Q: A tryptophan near the C-terminus of the target, lysophospholipase L1 from Oscillospiraceae, lies against several aromatic side chains of a designed nanobody.

Target: MKRLTQIQVLGDSVLKGVQVDPATNRYITKNEIDIPALEREFGLVVRNQSHFGATCVKGARLLDRLLSRAEPCDAVVMDFGGNDCDYTWPEIAADPAGTHQPHVPPTEFKERYRTMIRKIQERDMVPVLVTLPPLEPQRFFDWWCKDLDQPAVRRWLGGISNIYAHQEHYSRIVEQVAREEGAALVDVRGTFLNHGHLETLICADGTHPNSAGQELITQAFREFGLRWEKALRQQTA

Starting nanobody: QVQLVESGGGLVQAGGSLRLSCAASGFTYPPFYMYWYRQAPGKEREWVAAINLFLGTTEYADSVKGRFTISRDNAKNTVYLQMNSLKPEDTAVYYCYVRRARDYWGQGTQVTVSA

Modelled complex:
Amino acid sequence: MKRLTQIQVLGDSVLKGVQVDPATNRYITKNEIDIPALEREFGLVVRNQSHFGATCVKGARLLDRLLSRAEPCDAVVMDFGGNDCDYTWPEIAADPAGTHQPHVPPTEFKERYRTMIRKIQERDMVPVLVTLPPLEPQRFFDWWCKDLDQPAVRRWLGGISNIYAHQEHYSRIVEQVAREEGAALVDVRGTFLNHGHLETLICADGTHPNSAGQELITQAFREFGLRWEKALRQQTA
Amino acid sequence: QVQLVESGGGLVQAGGSLRLSCAASGFTYPPFYMYWYRQAPGKEREWVAAINLFLGTTEYADSVKGRFTISRDNAKNTVYLQMNSLKPEDTAVYYCYVRRARDYWGQGTQVTVSA
Repeated sequence: MKRLTQIQVLGDSVLKGVQVDPATNRYITKNEIDIPALEREFGLVVRNQSHFGATCVKGARLLDRLLSRAEPCDAVVMDFGGNDCDYTWPEIAADPAGTHQPHVPPTEFKERYRTMIRKIQERDMVPVLVTLPPLEPQRFFDWWCKDLDQPAVRRWLGGISNIYAHQEHYSRIVEQVAREEGAALVDVRGTFLNHGHLETLICADGTHPNSAGQELITQAFREFGLRWEKALRQQTA
Repeated sequence: QVQLVESGGGLVQAGGSLRLSCAASGFTYPPFYMYWYRQAPGKEREWVAAINLFLGTTEYADSVKGRFTISRDNAKNTVYLQMNSLKPEDTAVYYCYVRRARDYWGQGTQVTVSA
């Protein structure tokens, strides 16, 4: 069984550790995901290539750059979907009767993930996908649509709960493509849902995990690491 | 190099039980998912059950829910399919399957359920 030591992270603002500063309502990279603790416990070297606003399109480009280098890499952690599923809300407010597409539609999102997984597996590296932390849909709407024609956006949405349902669909695509292609999965969404009281885990923007949420992200990765070490011991027995 | 080896097939009367095994070897790291498929004569291959070997979660086709149970022994890189309350329509060649960059199929094991 392969011991994992060299880890590349290709992610968005979630794994970059972005939060809303409650004092200023500005985005900051506080990053309380305790990667150093994971490195010490599991003997890892983690290189985090996560970027605010990244979609799987940028992820695919970063992966191609990674694969063109001769540097050691045992696993690639991929965290996309949050920006992929998002909309340009001012366009919706201006045309609520129209058709609007997410930045990366679901079929394209799934196929780009499938391609990335296959490229990683062809190099005998481990693809590790991450499910999406749940949104808080009322905070999301209040934050991202605050200066818009909110009644018009609501007419297009049909209900605030559809913000949550739409993002959940992308998280389920991550689960589906991981299963279909034989990739590993870190179930961050499940860890948040098992904790409950999601309002205590999410920043004022309804999107980004706060300090408590980032601690749960650390926990989800630690649980994955423990399962990997158990599998190592069982193979050598 | 990579091998998937099914065993445990046979002839059984309706209402009986069988336990299939699939042993995986030659992978540089263990599969995260293993699947059972089956193919009856003149029909297309159909999915039966899946297991996430890391998390232990399972899924089943509607036609076998409540009758079939997929389980694992990770130390042996082996999955099992416990088939209970067998029906003649369960008669098929049963294949284990892994996807990793490409498709890996076992050779199959015949299950025959007589009326």

How are substitutions in this binder judged?

A: Structures and binding effects alike are computed predictions, not measurements. Numbering runs sequentially along each chain, without an antibody scheme.

Q: Would Y29->L in CDR1 make the complex more or less stable?

A: Binder Y29 rests against target K2, V126 and W228 and hydrogen-bonds to the M125 backbone. The variant complex is predicted to be far less stable. No reliable pose emerges, perhaps because leucine cannot fill the ring's space.

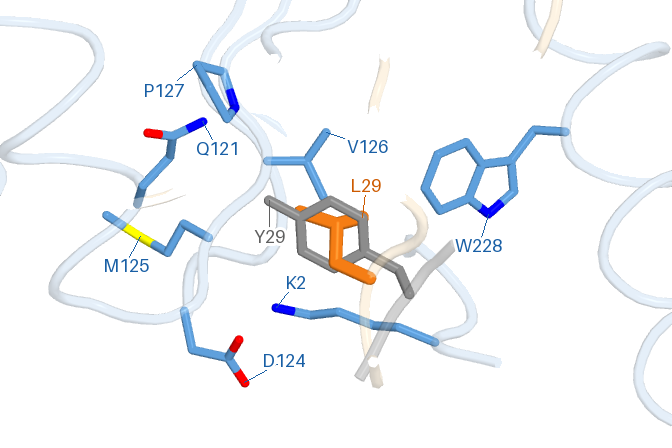
Y29->L overlaid on the earlier pose, with the old side chain gray, the new one orange, and target residues including K2, V126 and W228 blue. In every panel, a dashed line is a polar contact in that particular model; a bond that most other predictions lack is treated as absent in the text.

Q: Does Y33->W outperform the starting design?

A: Binder Y33 touches target A178, R179 and G182. Yes, the variant is predicted to bind better, and it becomes the best design so far. Tryptophan keeps those contacts and adds hydrogen bonds to the target backbone at A178 and A183, which probably anchor the loop.

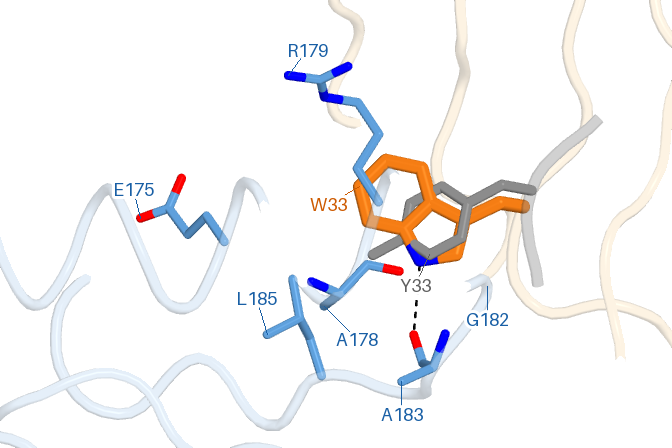
Y33->W beside target A178, R179 and A183.

Q: Does Y35->F + A50->S strengthen, weaken or preserve binding?

A: Both old residues touch target R179, and the tyrosine hydrogen-bonds to its backbone. The pair strengthens predicted binding and is carried forward. Binder F35 keeps the contact without the bond, while S50 only grazes the arginine. These contacts don't explain the gain.

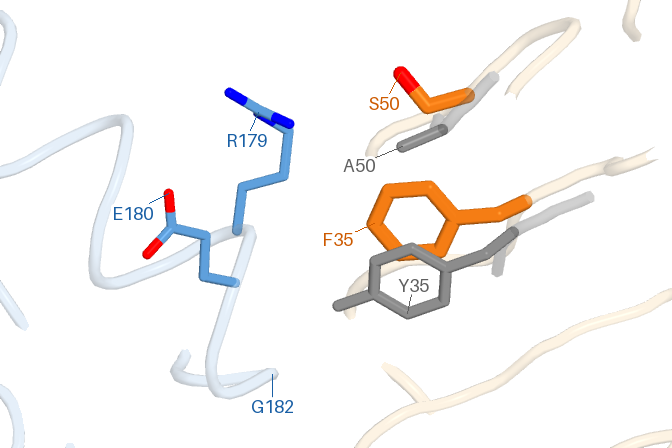
Y35->F + A50->S near target R179.

Q: Does T28->S + Y29->S gain or lose affinity?

A: Binder T28 shares a backbone hydrogen bond with target K2, and Y29 meets target K2, V126 and W228. Predicted affinity falls sharply, leaving no dependable pose. Serine retains the backbone groups, so the missing ring is the likelier cause.

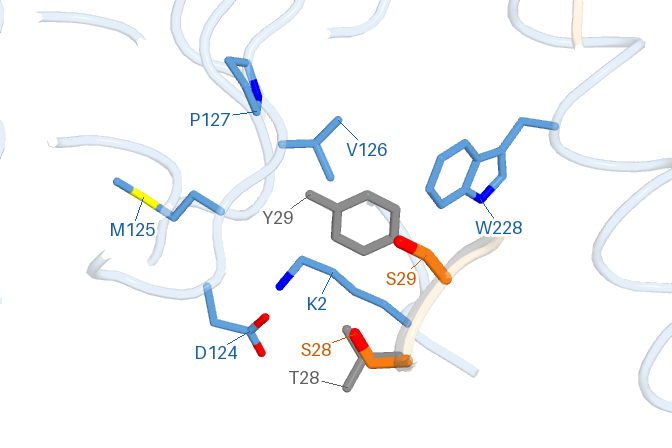
T28->S + Y29->S overlaid on the earlier pose near target K2, V126 and W228.

Q: Would Y29->F + L55->I raise or lower the complex's stability?

A: Binder Y29 has those same neighbours, and L55 in CDR2 touches target L185 and D187. Modelled stability is far lower, and the binder's placement becomes uncertain. The lost hydroxyl, isoleucine's different branching, or both could be responsible.

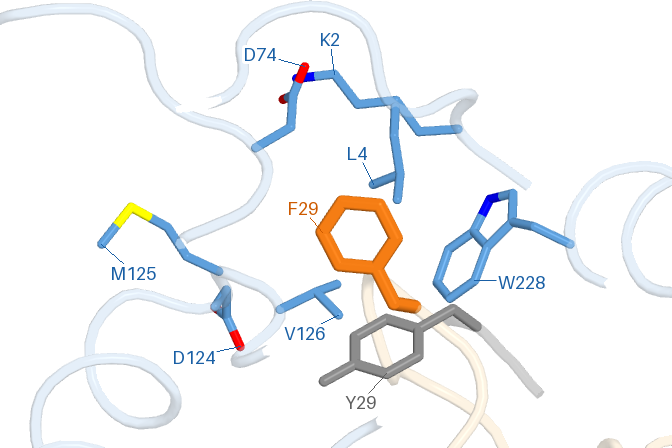
Y29->F near target K2, V126 and W228.

Q: Does W33->Y + F35->Y outperform the best design so far?

A: Binder W33 bonds to the backbone of target A178 and A183, and F35 leans on target R179. No, the variant is predicted to underperform badly. Binder Y35 regains its backbone bond, but Y33 lacks tryptophan's, a loss that plausibly matters more.

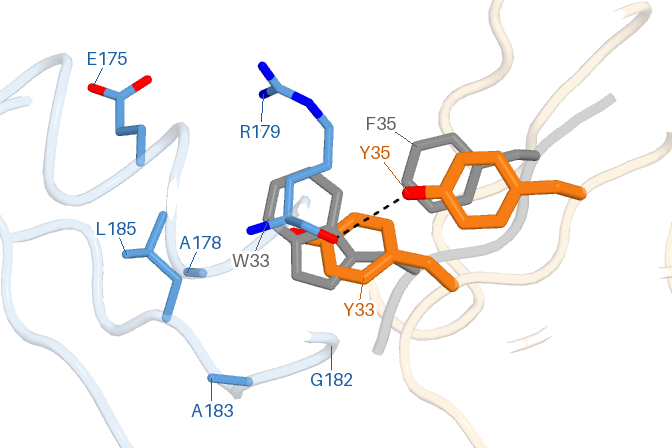
W33->Y + F35->Y beside target A178, R179 and A183.

Q: What is your estimate for Y29->G + F32->V?

A: Both rings touch target V126 and W228, and binder F32 also reaches target A183, A184 and F224. Binding weakens greatly, by this prediction, with no trustworthy pose. Shrinking both side chains probably leaves this hydrophobic patch poorly covered.

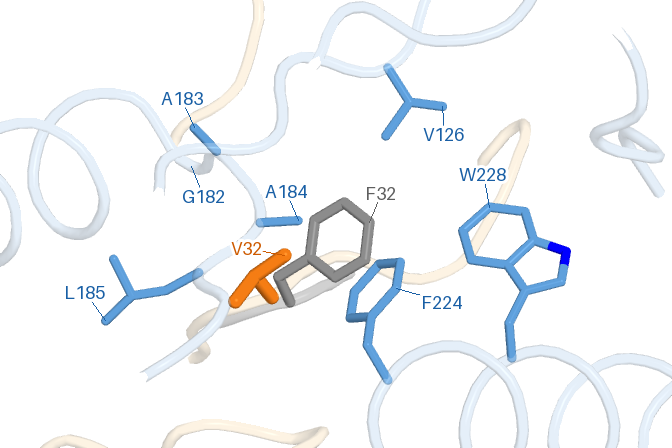
F32->V overlaid on the earlier pose near target V126, F224 and W228.

Q: Is affinity gained or lost with A101->N in CDR3?

A: The alanine's backbone hydrogen-bonds to target Q121. Predicted affinity is about the same, so the substitution is not kept. Asparagine rests against that glutamine while binder R100 supplies a backbone bond instead, apparently an even trade.

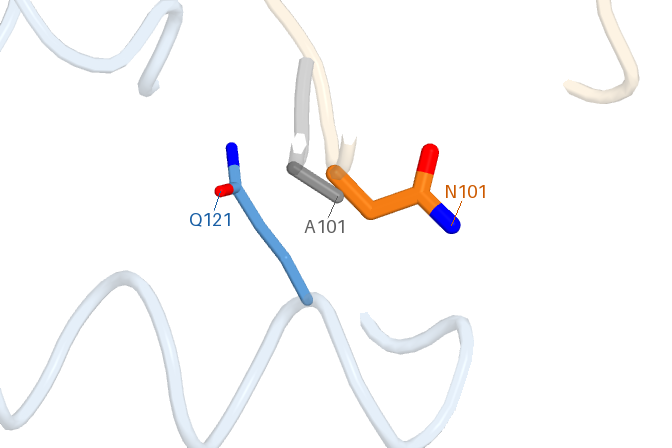
A101->N beside target Q121.

Q: With F35->Q + A101->L, would the complex be more or less stable?

A: Binder F35 touches target R179, and A101 has its bond to target Q121. The complex is predicted to be more stable, making this the best design so far. Binder Q35 still meets the arginine, while L101 keeps the backbone bond and lies against target R118, Q121 and E122. Leucine's fit along the carbon stems of these helix residues may explain the gain, though neither substitution is tested alone.

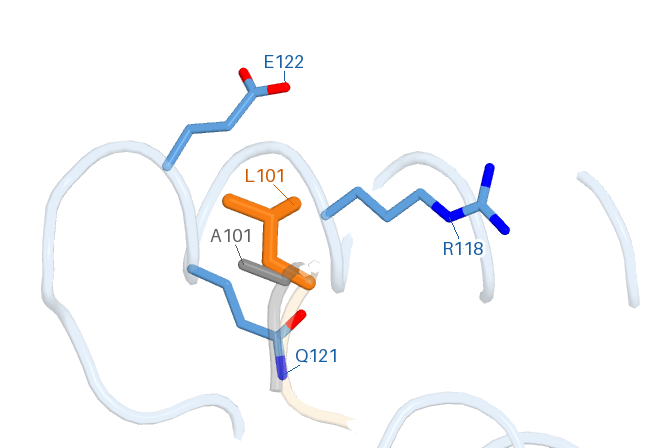
A101->L beside target R118, Q121 and E122.

Q: Does Y29->D + F32->H outperform that design?

A: The two rings cover the patch around target V126 and W228. No, predicted binding is far worse, and no clear pose forms. Charged or polar side chains probably suit this greasy surface poorly.

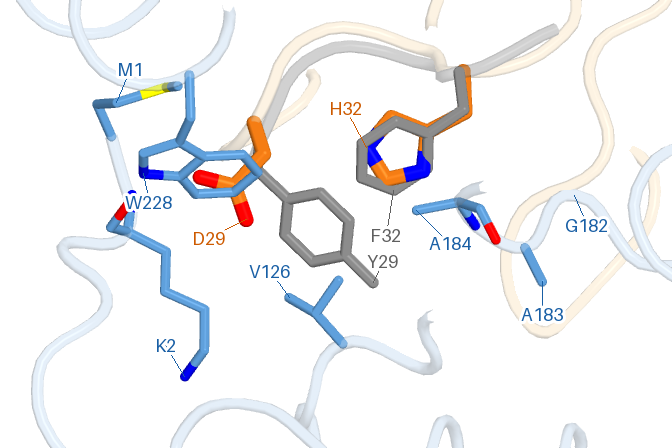
Y29->D + F32->H overlaid on the earlier pose near target K2, V126 and W228.

Q: Would you expect W33->E + L55->I to strengthen, weaken or preserve binding?

A: Binder W33 contacts target A178, R179, G182, A183 and L185, while L55 meets target L185 and D187. Binding is expected to weaken greatly, and the pose is unresolved. Losing the indole's broad surface and hydrogen bonding is a plausible cause, but isoleucine may contribute.

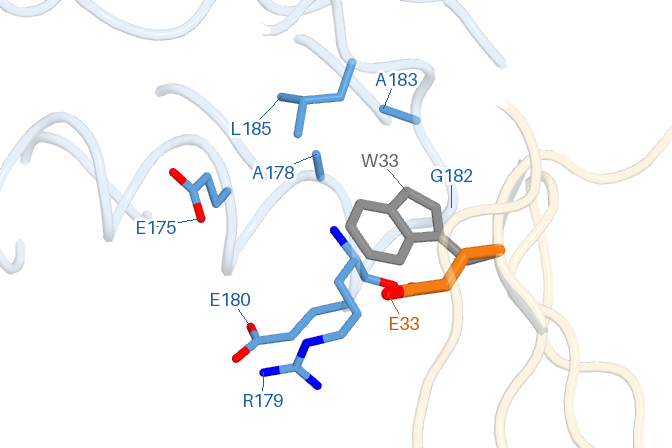
W33->E overlaid on the earlier pose near target A178, R179 and A183.

Q: Does F32->Y gain or lose affinity?

A: Binder F32 sits among target V126, A183, A184, F224 and W228. The predicted loss is large. With no reliable pose the reason is tentative, but this nonpolar pocket may not accommodate a hydroxyl.

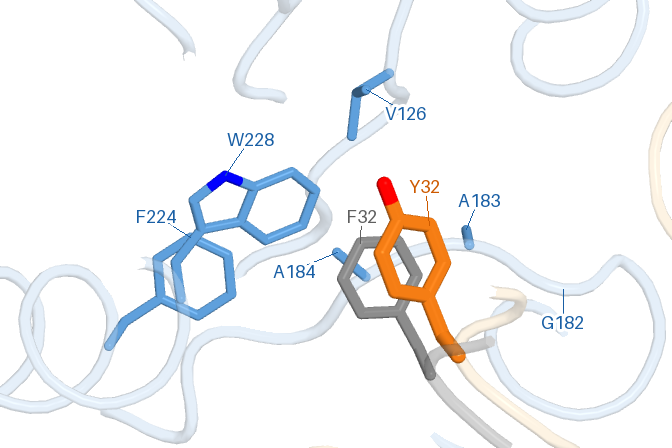
F32->Y among target V126, F224 and W228.

Q: How would F32->V alone affect the complex's stability?

A: It replaces the phenyl ring in that same pocket. Computed stability drops steeply, and the binder cannot be placed with confidence. Valine is probably too short, suggesting that size matters alongside hydrophobicity.

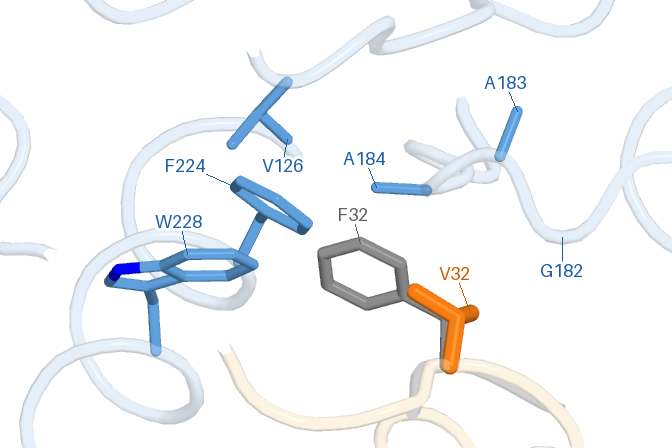
F32->V among target V126, A184, F224 and W228.

Q: Does E59->D outperform the best design so far?

A: Binder E59 forms salt bridges with target R172 and R179, close to the like-charged E175. No, the two are predicted to perform alike, so glutamate stays. The shorter aspartate makes no lasting contact. Perhaps reduced repulsion offsets the lost bridges.

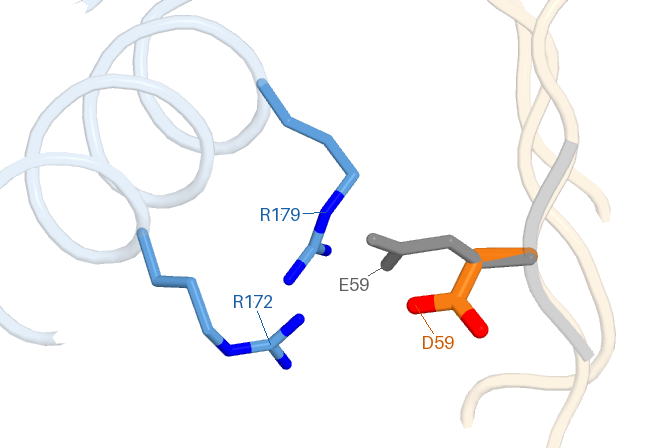
E59->D near target R172 and R179.

Q: What is your estimate of binding with P30->Y?

A: Binder P30 touches target A231. Predicted binding is much weaker, without a convincing pose. Proline may shape CDR1 for the neighbouring rings, or tyrosine may simply be too bulky.

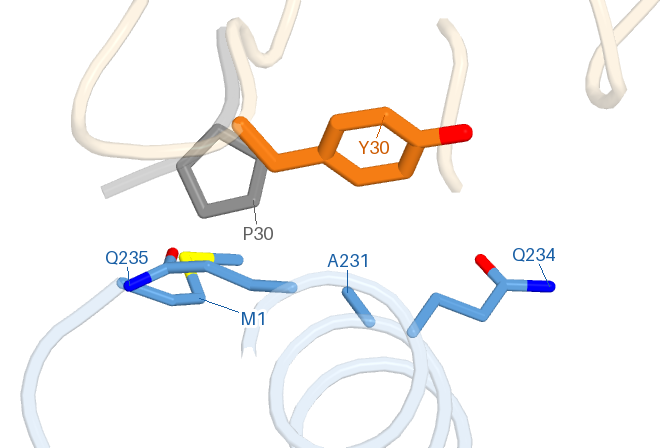
P30->Y near target A231, Q234 and Q235.

Q: Does S50->D + R99->S lose or gain affinity?

A: Binder S50 touches target R179, and R99 forms a salt bridge with target E181 near the like-charged R118. The variant loses predicted affinity. Binder D50 gains a salt bridge to target R179, and S99 bonds to the target's E180 backbone. These may not repay the lost arginine contacts, though either substitution could be at fault.

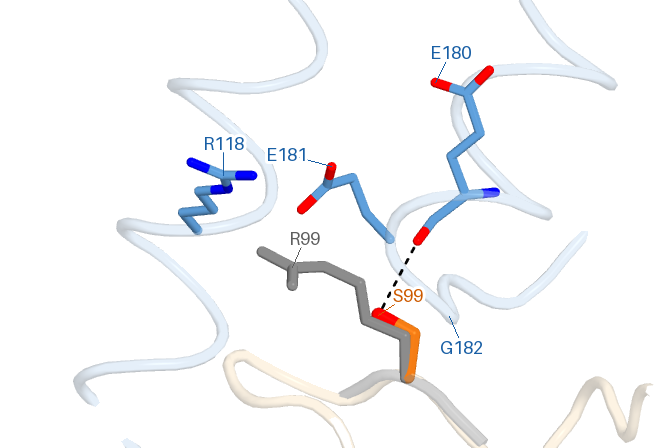
R99->S near target R118, E180 and E181.

Q: Which design is best overall?

A: The one carrying Y33->W + Y35->Q + A50->S + A101->L. It is predicted to bind far better than the start, with a confidently modelled interface.

Its sequence: QVQLVESGGGLVQAGGSLRLSCAASGFTYPPFWMQWYRQAPGKEREWVASINLFLGTTEYADSVKGRFTISRDNAKNTVYLQMNSLKPEDTAVYYCYVRRLRDYWGQGTQVTVSA

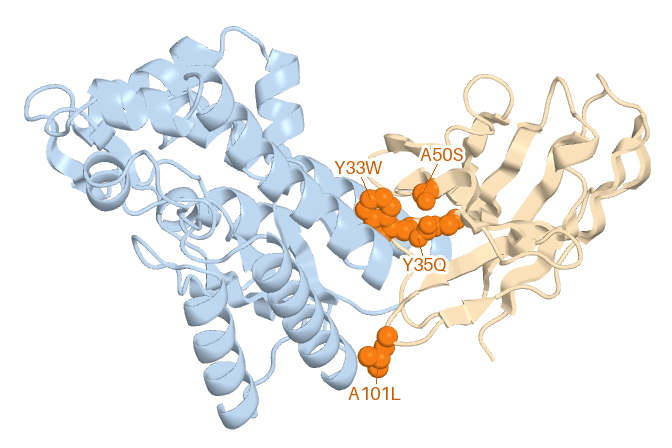
The final complex, with the target pale blue, the binder pale orange and side chains that differ from the start as orange spheres.

Q: What does this target want from a binder?

A: The predictions favor an aromatic CDR1, with binder Y29 and F32 covering the patch around target V126 and W228, P30 between them, and W33 bonding to the target backbone at A178 and A183. Binder F54 and L55 extend the nonpolar contact, although the first is never varied and the second never alone.

Elsewhere, paired substitutions favor binder L101 against the target's Q121 helix, Q35 and S50 beside target R179, and keeping R99 opposite target E181. The salt bridges of binder E59 appear dispensable. The predictions argue against shrinking the rings at binder positions 29, 32 and 33, adding polarity at 32, or putting a bulky ring at 30.